Biochemist: Which surface of the target does the binder cover?

Structural biologist: The target is a SnoaL-like domain-containing protein from Flavobacteriaceae. The binder, a nanobody, covers strands and a helix rich in aromatic residues and methionines, along with a neighboring acidic loop. All structures and binding effects here are computational predictions, with no experimental measurements behind them.

Biochemist: The target sequence is: MNKTVKDIVRSFYKTDLIHNTEAFSEYLHPEIELYWNSSFGFNKKDFNDIKAMFHEMALSFETLRCEISHLIAEGDTVTVRHTYFVQTIEAPDKEEPIAHFITIWELKNDKLYKGYQISQQGDNAPESIMSFISK

The starting nanobody is: QVQLVESGGGLVQPGGSLRLSCAASGFTLSDKKASWVRQAPGEGFEWVSSISIYGTTDDGDSAKGRFTTSRDDAKNTLYLQMSNLQPEDTGVYYCATREYIEYLGLRYSWGQGTQVTVSS

In silico complex, binder last:
């Protein structure tokens, strides 16, 4: 039974990546390139850069949860609109959105191969959160 | 170089009010999410409230309805207006800012704190 490209992307974002460092080889192509634009400017991340980013998140947060609002595929290209929610050290009993994303993934050999991502810092305004997680 | 200095603490009777200030230097306060955190004697830290870079405030359960967080960008200062203070509000109040590292990780800067004492 073959997983769809949507199934692969959904599974990646639902995996507990800050506590499971062995999962990256399952989902990421070794030659992955992520082209990421945000208010911090442009940054390109490779396989090791993505692992390092999640390691830094593990040092910063107790939990990481992904909420996917939209997941759309055409061929081997998947667009995902998602929000990462975290529990921070200063407010451990409460989730907040750390960032909101739209990412386009091109898959190769059933792994994430090239990503094109834009993100915006999270904000706790209820209308903002609801807008980003609405389907 | 980067510095947060709290002030405005003191002794107040139950039901009283205080306004705390946190003056920031070496950086622009509004570029970072800022928070008030307190520590009661013999206890751990408790989140009081935060204000985002967009100006959105978010209050902890102990602060709702009683405390108001604001930021004055011209003075580069964070404020906590506290009302209806009770003995349980006694503690050291800190301001903290946070910044992103590796785009999604966080690093914090803390002030030295200001003492609030609520007693008759």
């Amino acid at each position: 039974m073959n997983k769809t490209v949507k199934d692969i992307v959904r599974s990646f974002y639902k995996t507990d990546l800050i506590h499971n460092t062995e999962a990256f080889s399952e989902y990421l192509h070794p030659e992955i390139e992520l082209y990421w634009n945000s208010s911090f400017g442009f940054n390109k991340k490779d396989f090791n850069d993505i692992k390092a980013m999640f390691h830094e998140m593990a040092l910063s947060f107790e939990t990481l949860r992904c909420e996917i609002s939209h997941l759309i595929a055409e061929g081997d290209t998947v667009t995902v609109r998602h929000t990462y929610f975290v529990q921070t050290i200063e407010a451990p009993d409460k989730e907040e959105p750390i960032a909101h994303f739209i990412t386009i993934w091109e898959l190769k050999n059933d792994k994430l191969y090239k990503g094109y991502q834009i993100s915006q810092q999270g904000d706790n305004a209820p209308e903002s959160i609801m807008s980003f997680i609405s389907k | 170089q980067v510095q947060l200095v709290e002030s405005g603490g003191g002794l107040v009777q139950p039901g009283g009010s205080l306004r705390l200030s946190c003056a920031a230097s070496g950086f622009t306060l509004s570029d970072k999410k800022a928070s008030w955190v307190r520590q009661a004697p013999g206890e751990g830290f408790e989140w009081v409230s935060s204000i985002s870079i967009y100006g959105t405030t978010d209050d902890g359960d102990s602060a709702k309805g009683r405390f108001t967080t604001s930021r004055d960008d011209a003075k580069n200062t964070l404020y906590l207006q506290m009302s209806n203070l009770q003995p349980e509000d006694t503690g050291v109040y800190y301001c903290a800012t946070r910044e992103y590292i590796e785009y999604l990780g966080l690093r914090y800067s803390w002030g030295q704190g200001t003492q609030v004492t609520v007693s008759s």

Numbering is sequential along each chain, without an antibody scheme. Each trial is compared with the reference, the best design so far. True or false: Ile53Val in CDR2 would boost affinity.

Structural biologist: False; predicted affinity stays about level, and the reference stands. Ile53 only grazes the target's Gln121, and the shorter valine makes no lasting contact, so there seems little to lose here.

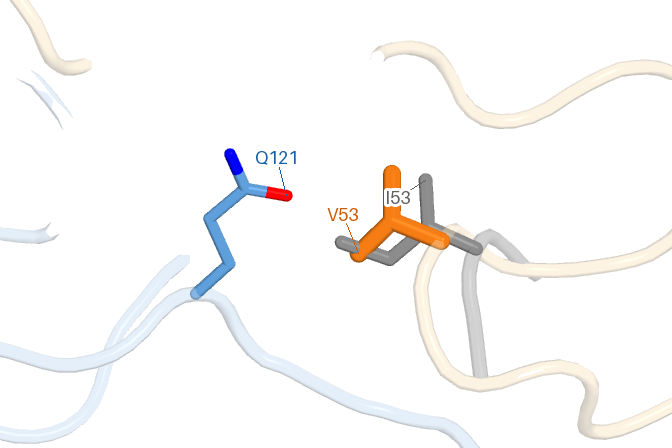
Ile53Val near the target's Gln121, with the old side chain gray, the new one orange and target residues blue. Here and below, any dashes link polar atoms that lie close in one sampled model; the text follows the consensus of the predictions, so the two can differ.

Biochemist: Does Gly105Tyr in CDR3 give the target a stronger partner?

Structural biologist: No, a far weaker one in the prediction. Gly105 lightly brushes the target's helix at Glu56, Met57 and Ser60. With tyrosine, no reliable binding arrangement emerges. A large, rigid ring may not fit there.

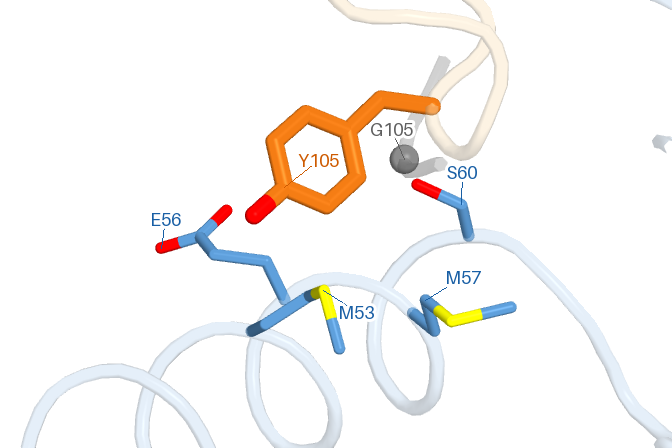
Gly105Tyr with the target's Met53, Glu56, Met57 and Ser60.

Biochemist: If Tyr103Val in CDR3 were the only difference, would binding remain the same?

Structural biologist: No, it is predicted to increase, making this the reference. Tyr103 lies against the target's Trp36, Phe40, Asn43 and Lys45. Valine keeps the aromatic partners and adds a backbone hydrogen bond to the target's Gln121. The binder's Val37 and Trp110 also reach the target's Glu90, while some CDR2 contacts with its Asp123 disappear. The compact side chain probably lets the nanobody settle differently.

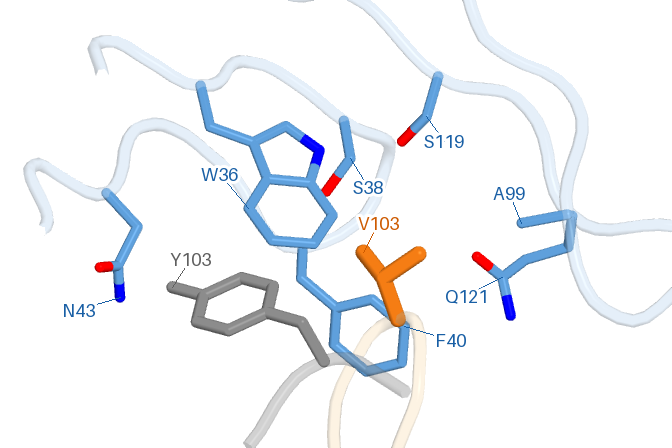
Tyr103Val with the target's Trp36, Phe40, Asn43 and Gln121.

Biochemist: Do Glu102Lys and Tyr108Phe together, both in CDR3, hurt binding?

Structural biologist: Yes, they hurt predicted binding, so neither is kept. Glu102 hardly touches the target in this reference, whereas lysine forms a salt bridge with the target's Glu56. Phe108 still rests on the target's Ile89 and Glu90 and adds Thr88, but loses tyrosine's hydrogen bond to Glu90. This trial cannot separate the two effects.

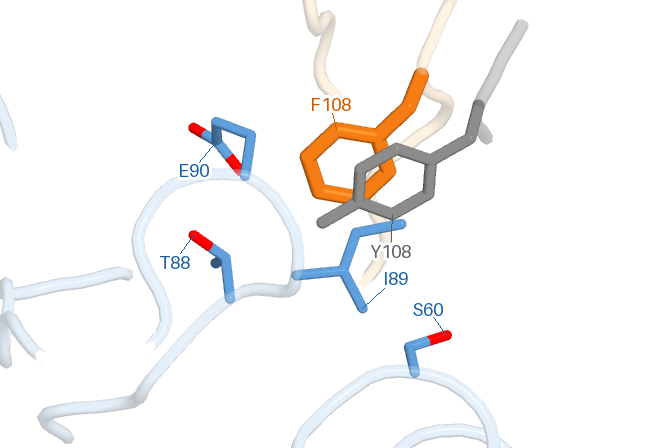
Tyr108Phe with the target's Ser60, Thr88, Ile89 and Glu90.

Biochemist: True or false: Leu106Phe in CDR3 would raise affinity.

Structural biologist: False; computed affinity goes down. Leucine sits against the target's Phe61. Phenylalanine keeps that contact and reaches Ile98, but the binder's Tyr108 loses the target's Ile89. The extra bulk may disturb its neighbor, and leucine stays.

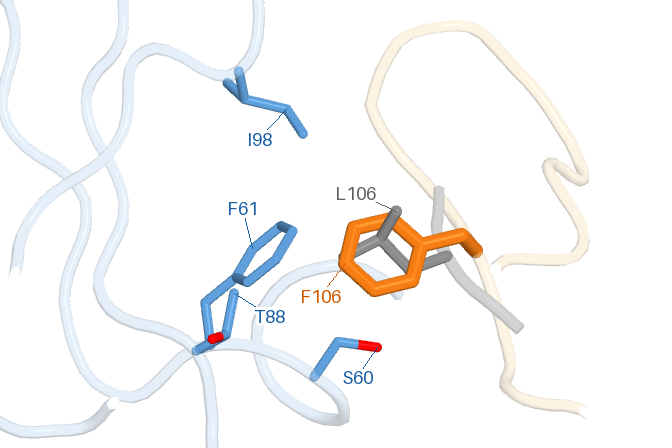
Leu106Phe with the target's Ser60, Phe61, Thr88 and Ile98.

Biochemist: Does Lys33Ser in CDR1 make a stronger partner?

Structural biologist: No, a weaker one is predicted. Lys33 forms a salt bridge with the target's Glu96, while the short, neutral serine holds no steady contact. The binder's Tyr108 again slips from the target's Ile89. The charge pair appears worth keeping.

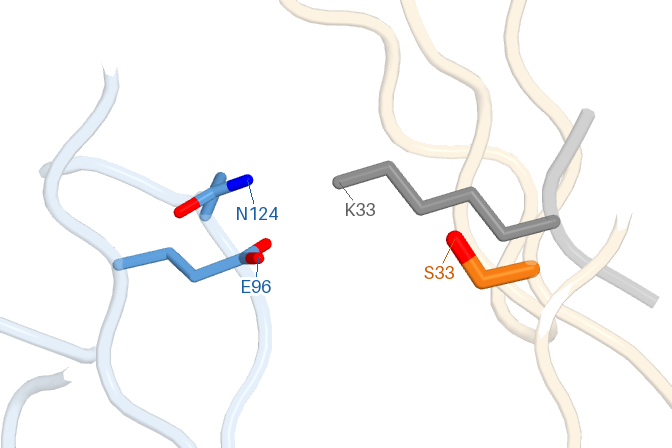
Lys33Ser with the target's Glu96 and Asn124.

Biochemist: With Val103Ser alone, would binding remain the same?

Structural biologist: No, it is expected to decrease, so valine stays. Serine loses the packing on the target's Trp36 and Phe40 and the backbone bond to Gln121. CDR2 returns to the target's Asp123 as Val37 and Trp110 leave its Glu90. Smallness is evidently not enough; this aromatic patch seems to need a nonpolar partner.

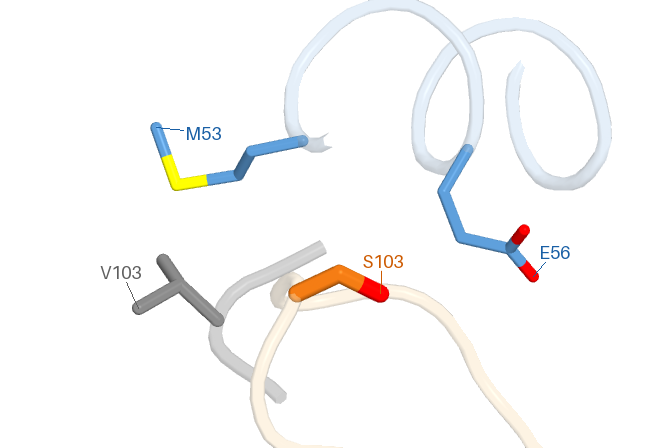
Val103Ser with the target's Met53 and Glu56, the old binder overlaid on the new pose.

Biochemist: Does Tyr100Gln in CDR3 hurt binding?

Structural biologist: No, it helps greatly in the prediction and becomes the reference. Tyr100 touches the target's Phe40, Ile98 and Gln121 and hydrogen-bonds to the Ile98 backbone. Glutamine retains only Phe40, but the binder's Val103 gains the target's Phe101, Leu104 gains Tyr84, and Leu106 gains Ser60. Removing the large ring may let these neighbors seat more closely.

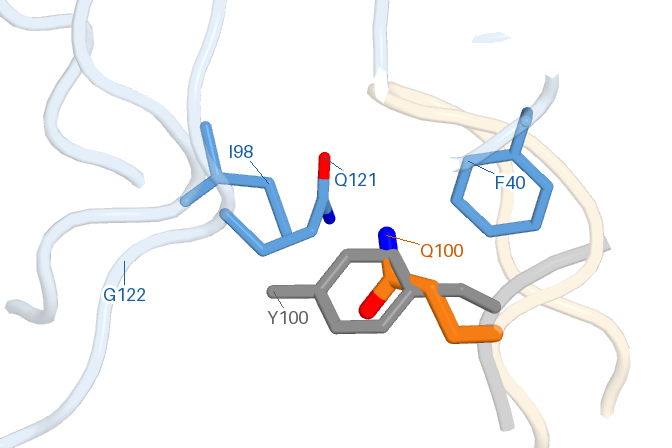
Tyr100Gln with the target's Phe40, Ile98 and Gln121.

Biochemist: True or false: Tyr108Phe by itself would boost affinity.

Structural biologist: False; modelled affinity falls. Both rings lie against the target's Ser60, Ile89 and Glu90, but only tyrosine hydrogen-bonds to Glu90. The binder's Leu106 also loses its packing on Ser60. With the substitution isolated, the missing hydroxyl is the likely cause.

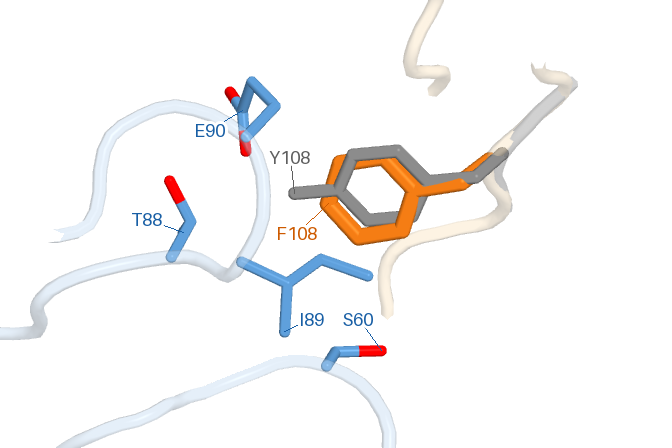
Tyr108Phe beside the target's Ser60, Ile89 and Glu90.

Biochemist: Would Glu102Gln give the target a stronger partner?

Structural biologist: No, the prediction is a weaker one, and glutamate stays. Either side chain only skims the target's Phe40 and Gln121, and the binder's Lys33 even moves away from the like-charged Lys94 of the target. The contacts do not explain this loss.

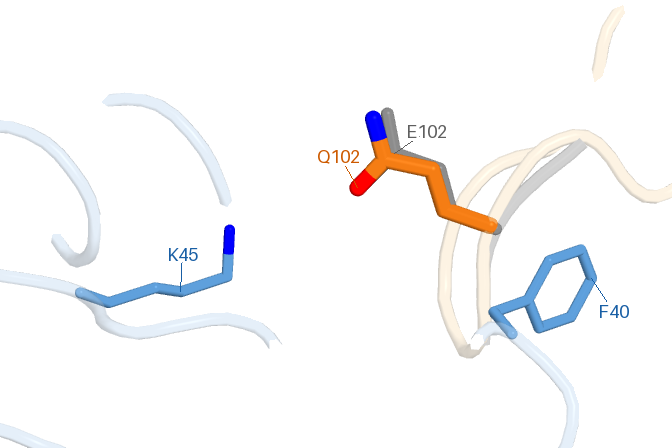
Glu102Gln with the target's Phe40 and Lys45.

Biochemist: If Gln100His and Gly105Ile were the only differences, would binding remain the same?

Structural biologist: No, computed binding increases, and both enter the reference. Histidine keeps glutamine's contact with the target's Phe40, adds Ile98 and hydrogen-bonds to Gln121. Isoleucine rests against the target's Glu56, where glycine had no stable contact. A compact polar ring and an aliphatic group on the helix are both plausible gains, but neither can be credited alone.

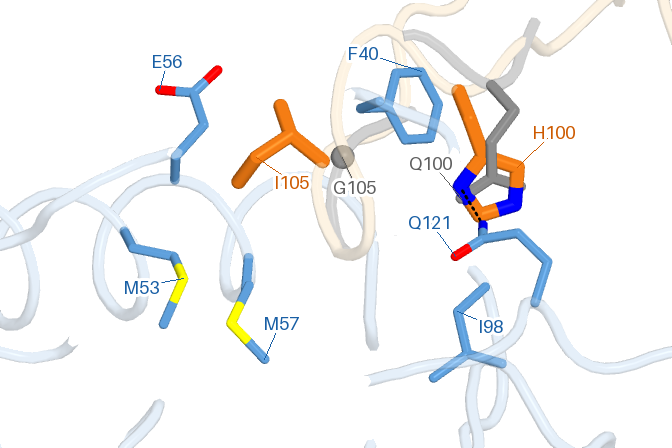
Gln100His and Gly105Ile with the target's Phe40, Glu56, Ile98 and Gln121.

Biochemist: Does Ile105Leu hurt binding?

Structural biologist: No, predicted binding is essentially unchanged, so isoleucine remains. Leucine keeps the target's Glu56 and also touches Met57, without evident benefit. The helix seems to accept either branched shape.

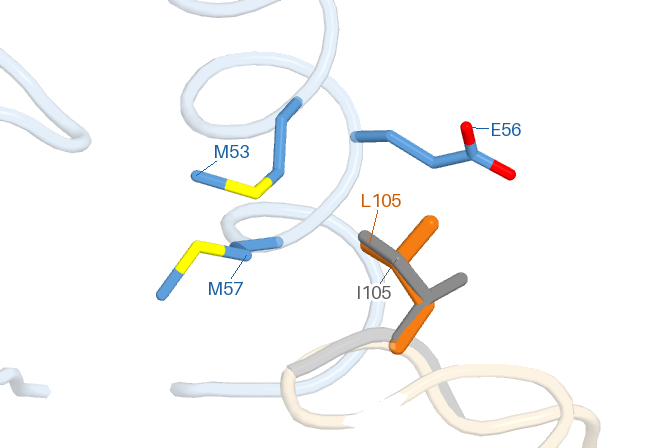
Ile105Leu with the target's Met53, Glu56 and Met57.

Biochemist: True or false: Arg98Lys in CDR3 would improve affinity.

Structural biologist: False; predicted affinity drops. Both residues form salt bridges with the target's Glu90 and Glu96, but lysine loses the hydrogen bond to Thr88 while packing against Glu90. Arginine stays, its broad guanidinium group probably serving these partners better than a single amine.

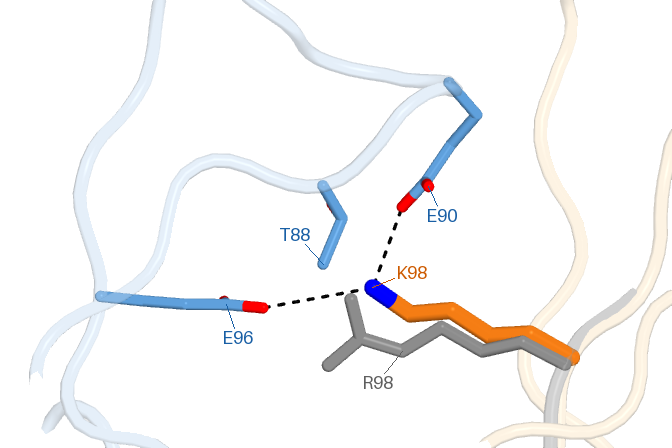
Arg98Lys with the target's Thr88, Glu90 and Glu96.

Biochemist: Does Glu102Thr make a stronger partner?

Structural biologist: No, an equivalent one by prediction, and the reference stands. Glu102 now has a salt bridge with the target's Lys45. Threonine gives that up and just brushes Phe40. The binder's Val103 loses its backbone bond to the target's Gln121, while Ile105 gains Met57. The salt bridge therefore looks dispensable, or its loss is offset.

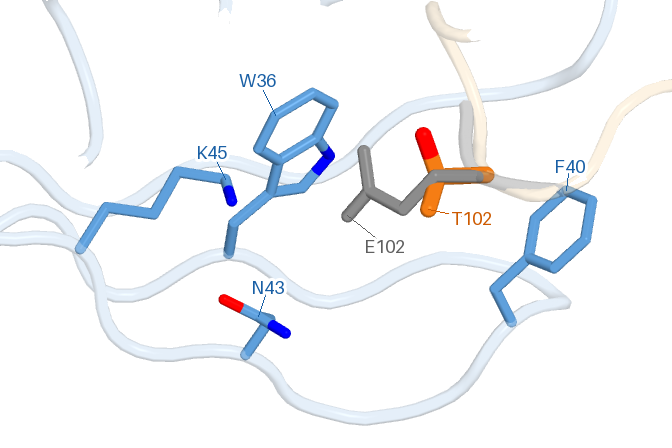
Glu102Thr with the target's Trp36, Phe40, Asn43 and Lys45.

Biochemist: If Val103Tyr, restoring the original residue, were the only difference, would binding remain the same?

Structural biologist: No, it is predicted to decrease sharply. Tyrosine keeps the target's Trp36 and Phe40, trades Phe101 for Ser38, Ser119 and Gln121, and hydrogen-bonds to Ser119 and the backbone of Gln120 and Gln121. Yet the binder's Leu104 loses the target's Tyr84, and Arg98 loses Thr88. The ring may gain its contacts by unseating the rest of CDR3, so valine stays.

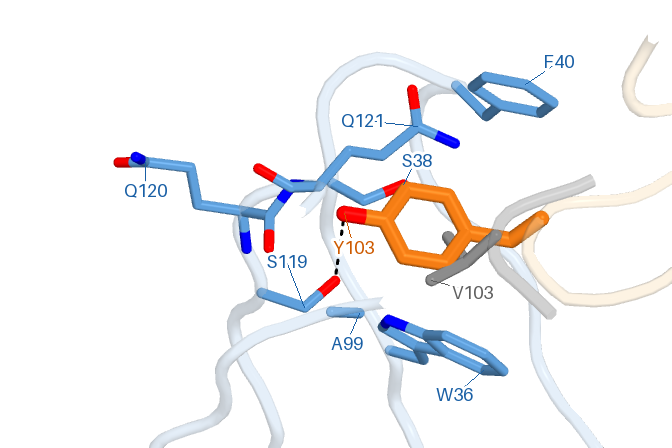
Val103Tyr with the target's Trp36, Ser38, Phe40, Ser119 and Gln121.

Biochemist: Does Tyr108Phe hurt binding in the present reference?

Structural biologist: Yes, it hurts modelled binding here too. Packing on the target's Ser60, Ile89 and Glu90 survives, and the only contact lost is the hydrogen bond to Glu90. That strengthens the case for keeping the hydroxyl.

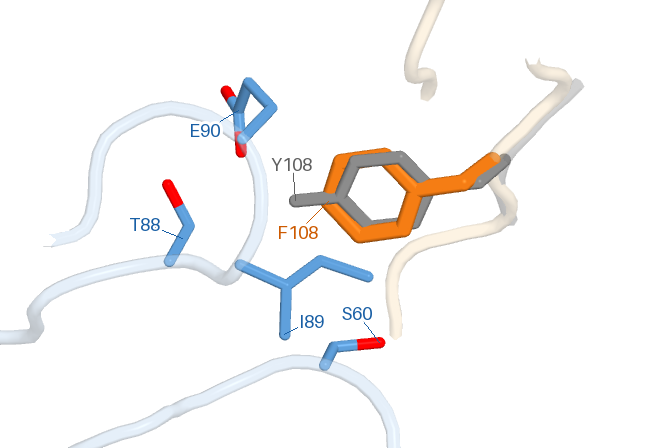
Tyr108Phe next to the target's Ser60, Thr88, Ile89 and Glu90.

Biochemist: True or false: Leu104Tyr in CDR3 would boost affinity.

Structural biologist: False; predicted affinity falls steeply. Leucine occupies a hydrophobic pocket formed by the target's Trp36, Met53, Met57, Tyr84, Ile98 and Phe101. Tyrosine touches the same residues, but the binder's Leu106 and Tyr108 lose their packing on the target's Ser60. The larger, hydroxyl-bearing ring probably suits the pocket poorly and shifts the loop.

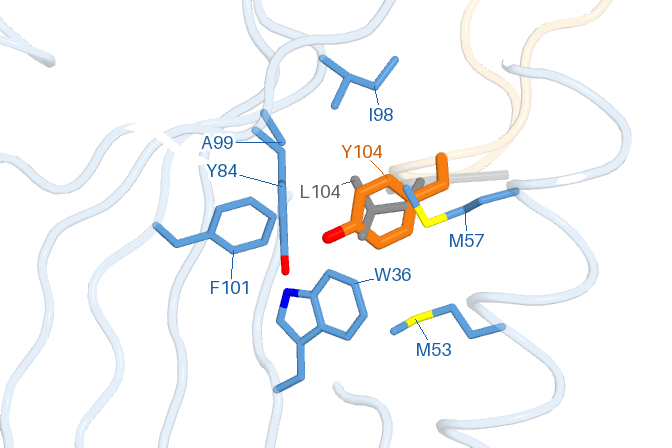
Leu104Tyr with the target's Trp36, Met53, Met57, Tyr84, Ile98 and Phe101.

Biochemist: Which design comes out best overall?

Structural biologist: The one carrying Tyr100His, Tyr103Val and Gly105Ile relative to the start. It is predicted to bind far better, with a confidently modelled interface.

Its sequence is: QVQLVESGGGLVQPGGSLRLSCAASGFTLSDKKASWVRQAPGEGFEWVSSISIYGTTDDGDSAKGRFTTSRDDAKNTLYLQMSNLQPEDTGVYYCATREHIEVLILRYSWGQGTQVTVSS

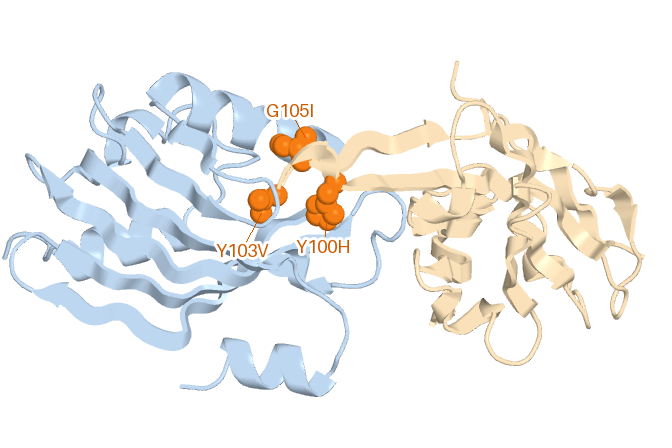
The whole final complex, with the target pale blue, the binder pale orange and the substituted side chains as orange spheres.

Biochemist: What does this target want from a binder?

Structural biologist: The predictions favor a CDR3 with moderately sized aliphatic side chains: Val103 against the target's Trp36, Phe40 and Phe101, Leu104 in the hydrophobic pocket, and Leu106 on Phe61. Binder position 105 accepts isoleucine or leucine, and position 100 favors a polar residue smaller than tyrosine.

The target's acidic edge calls for Lys33 at Glu96, Arg98 spanning Thr88, Glu90 and Glu96, and the hydroxyl of Tyr108 at Glu90. The binder's framework residues Val37, Trp47 and Trp110 also rest on that loop, and its Asp58 pairs with the target's Lys94, though these are untested by substitution.

The predictions argue against the aromatic rings tried at binder positions 103 through 106, serine at 103, and glutamine at 102, where threonine is tolerated. Extra contacts from one side chain seem to offer little if they cost its neighbors their fit.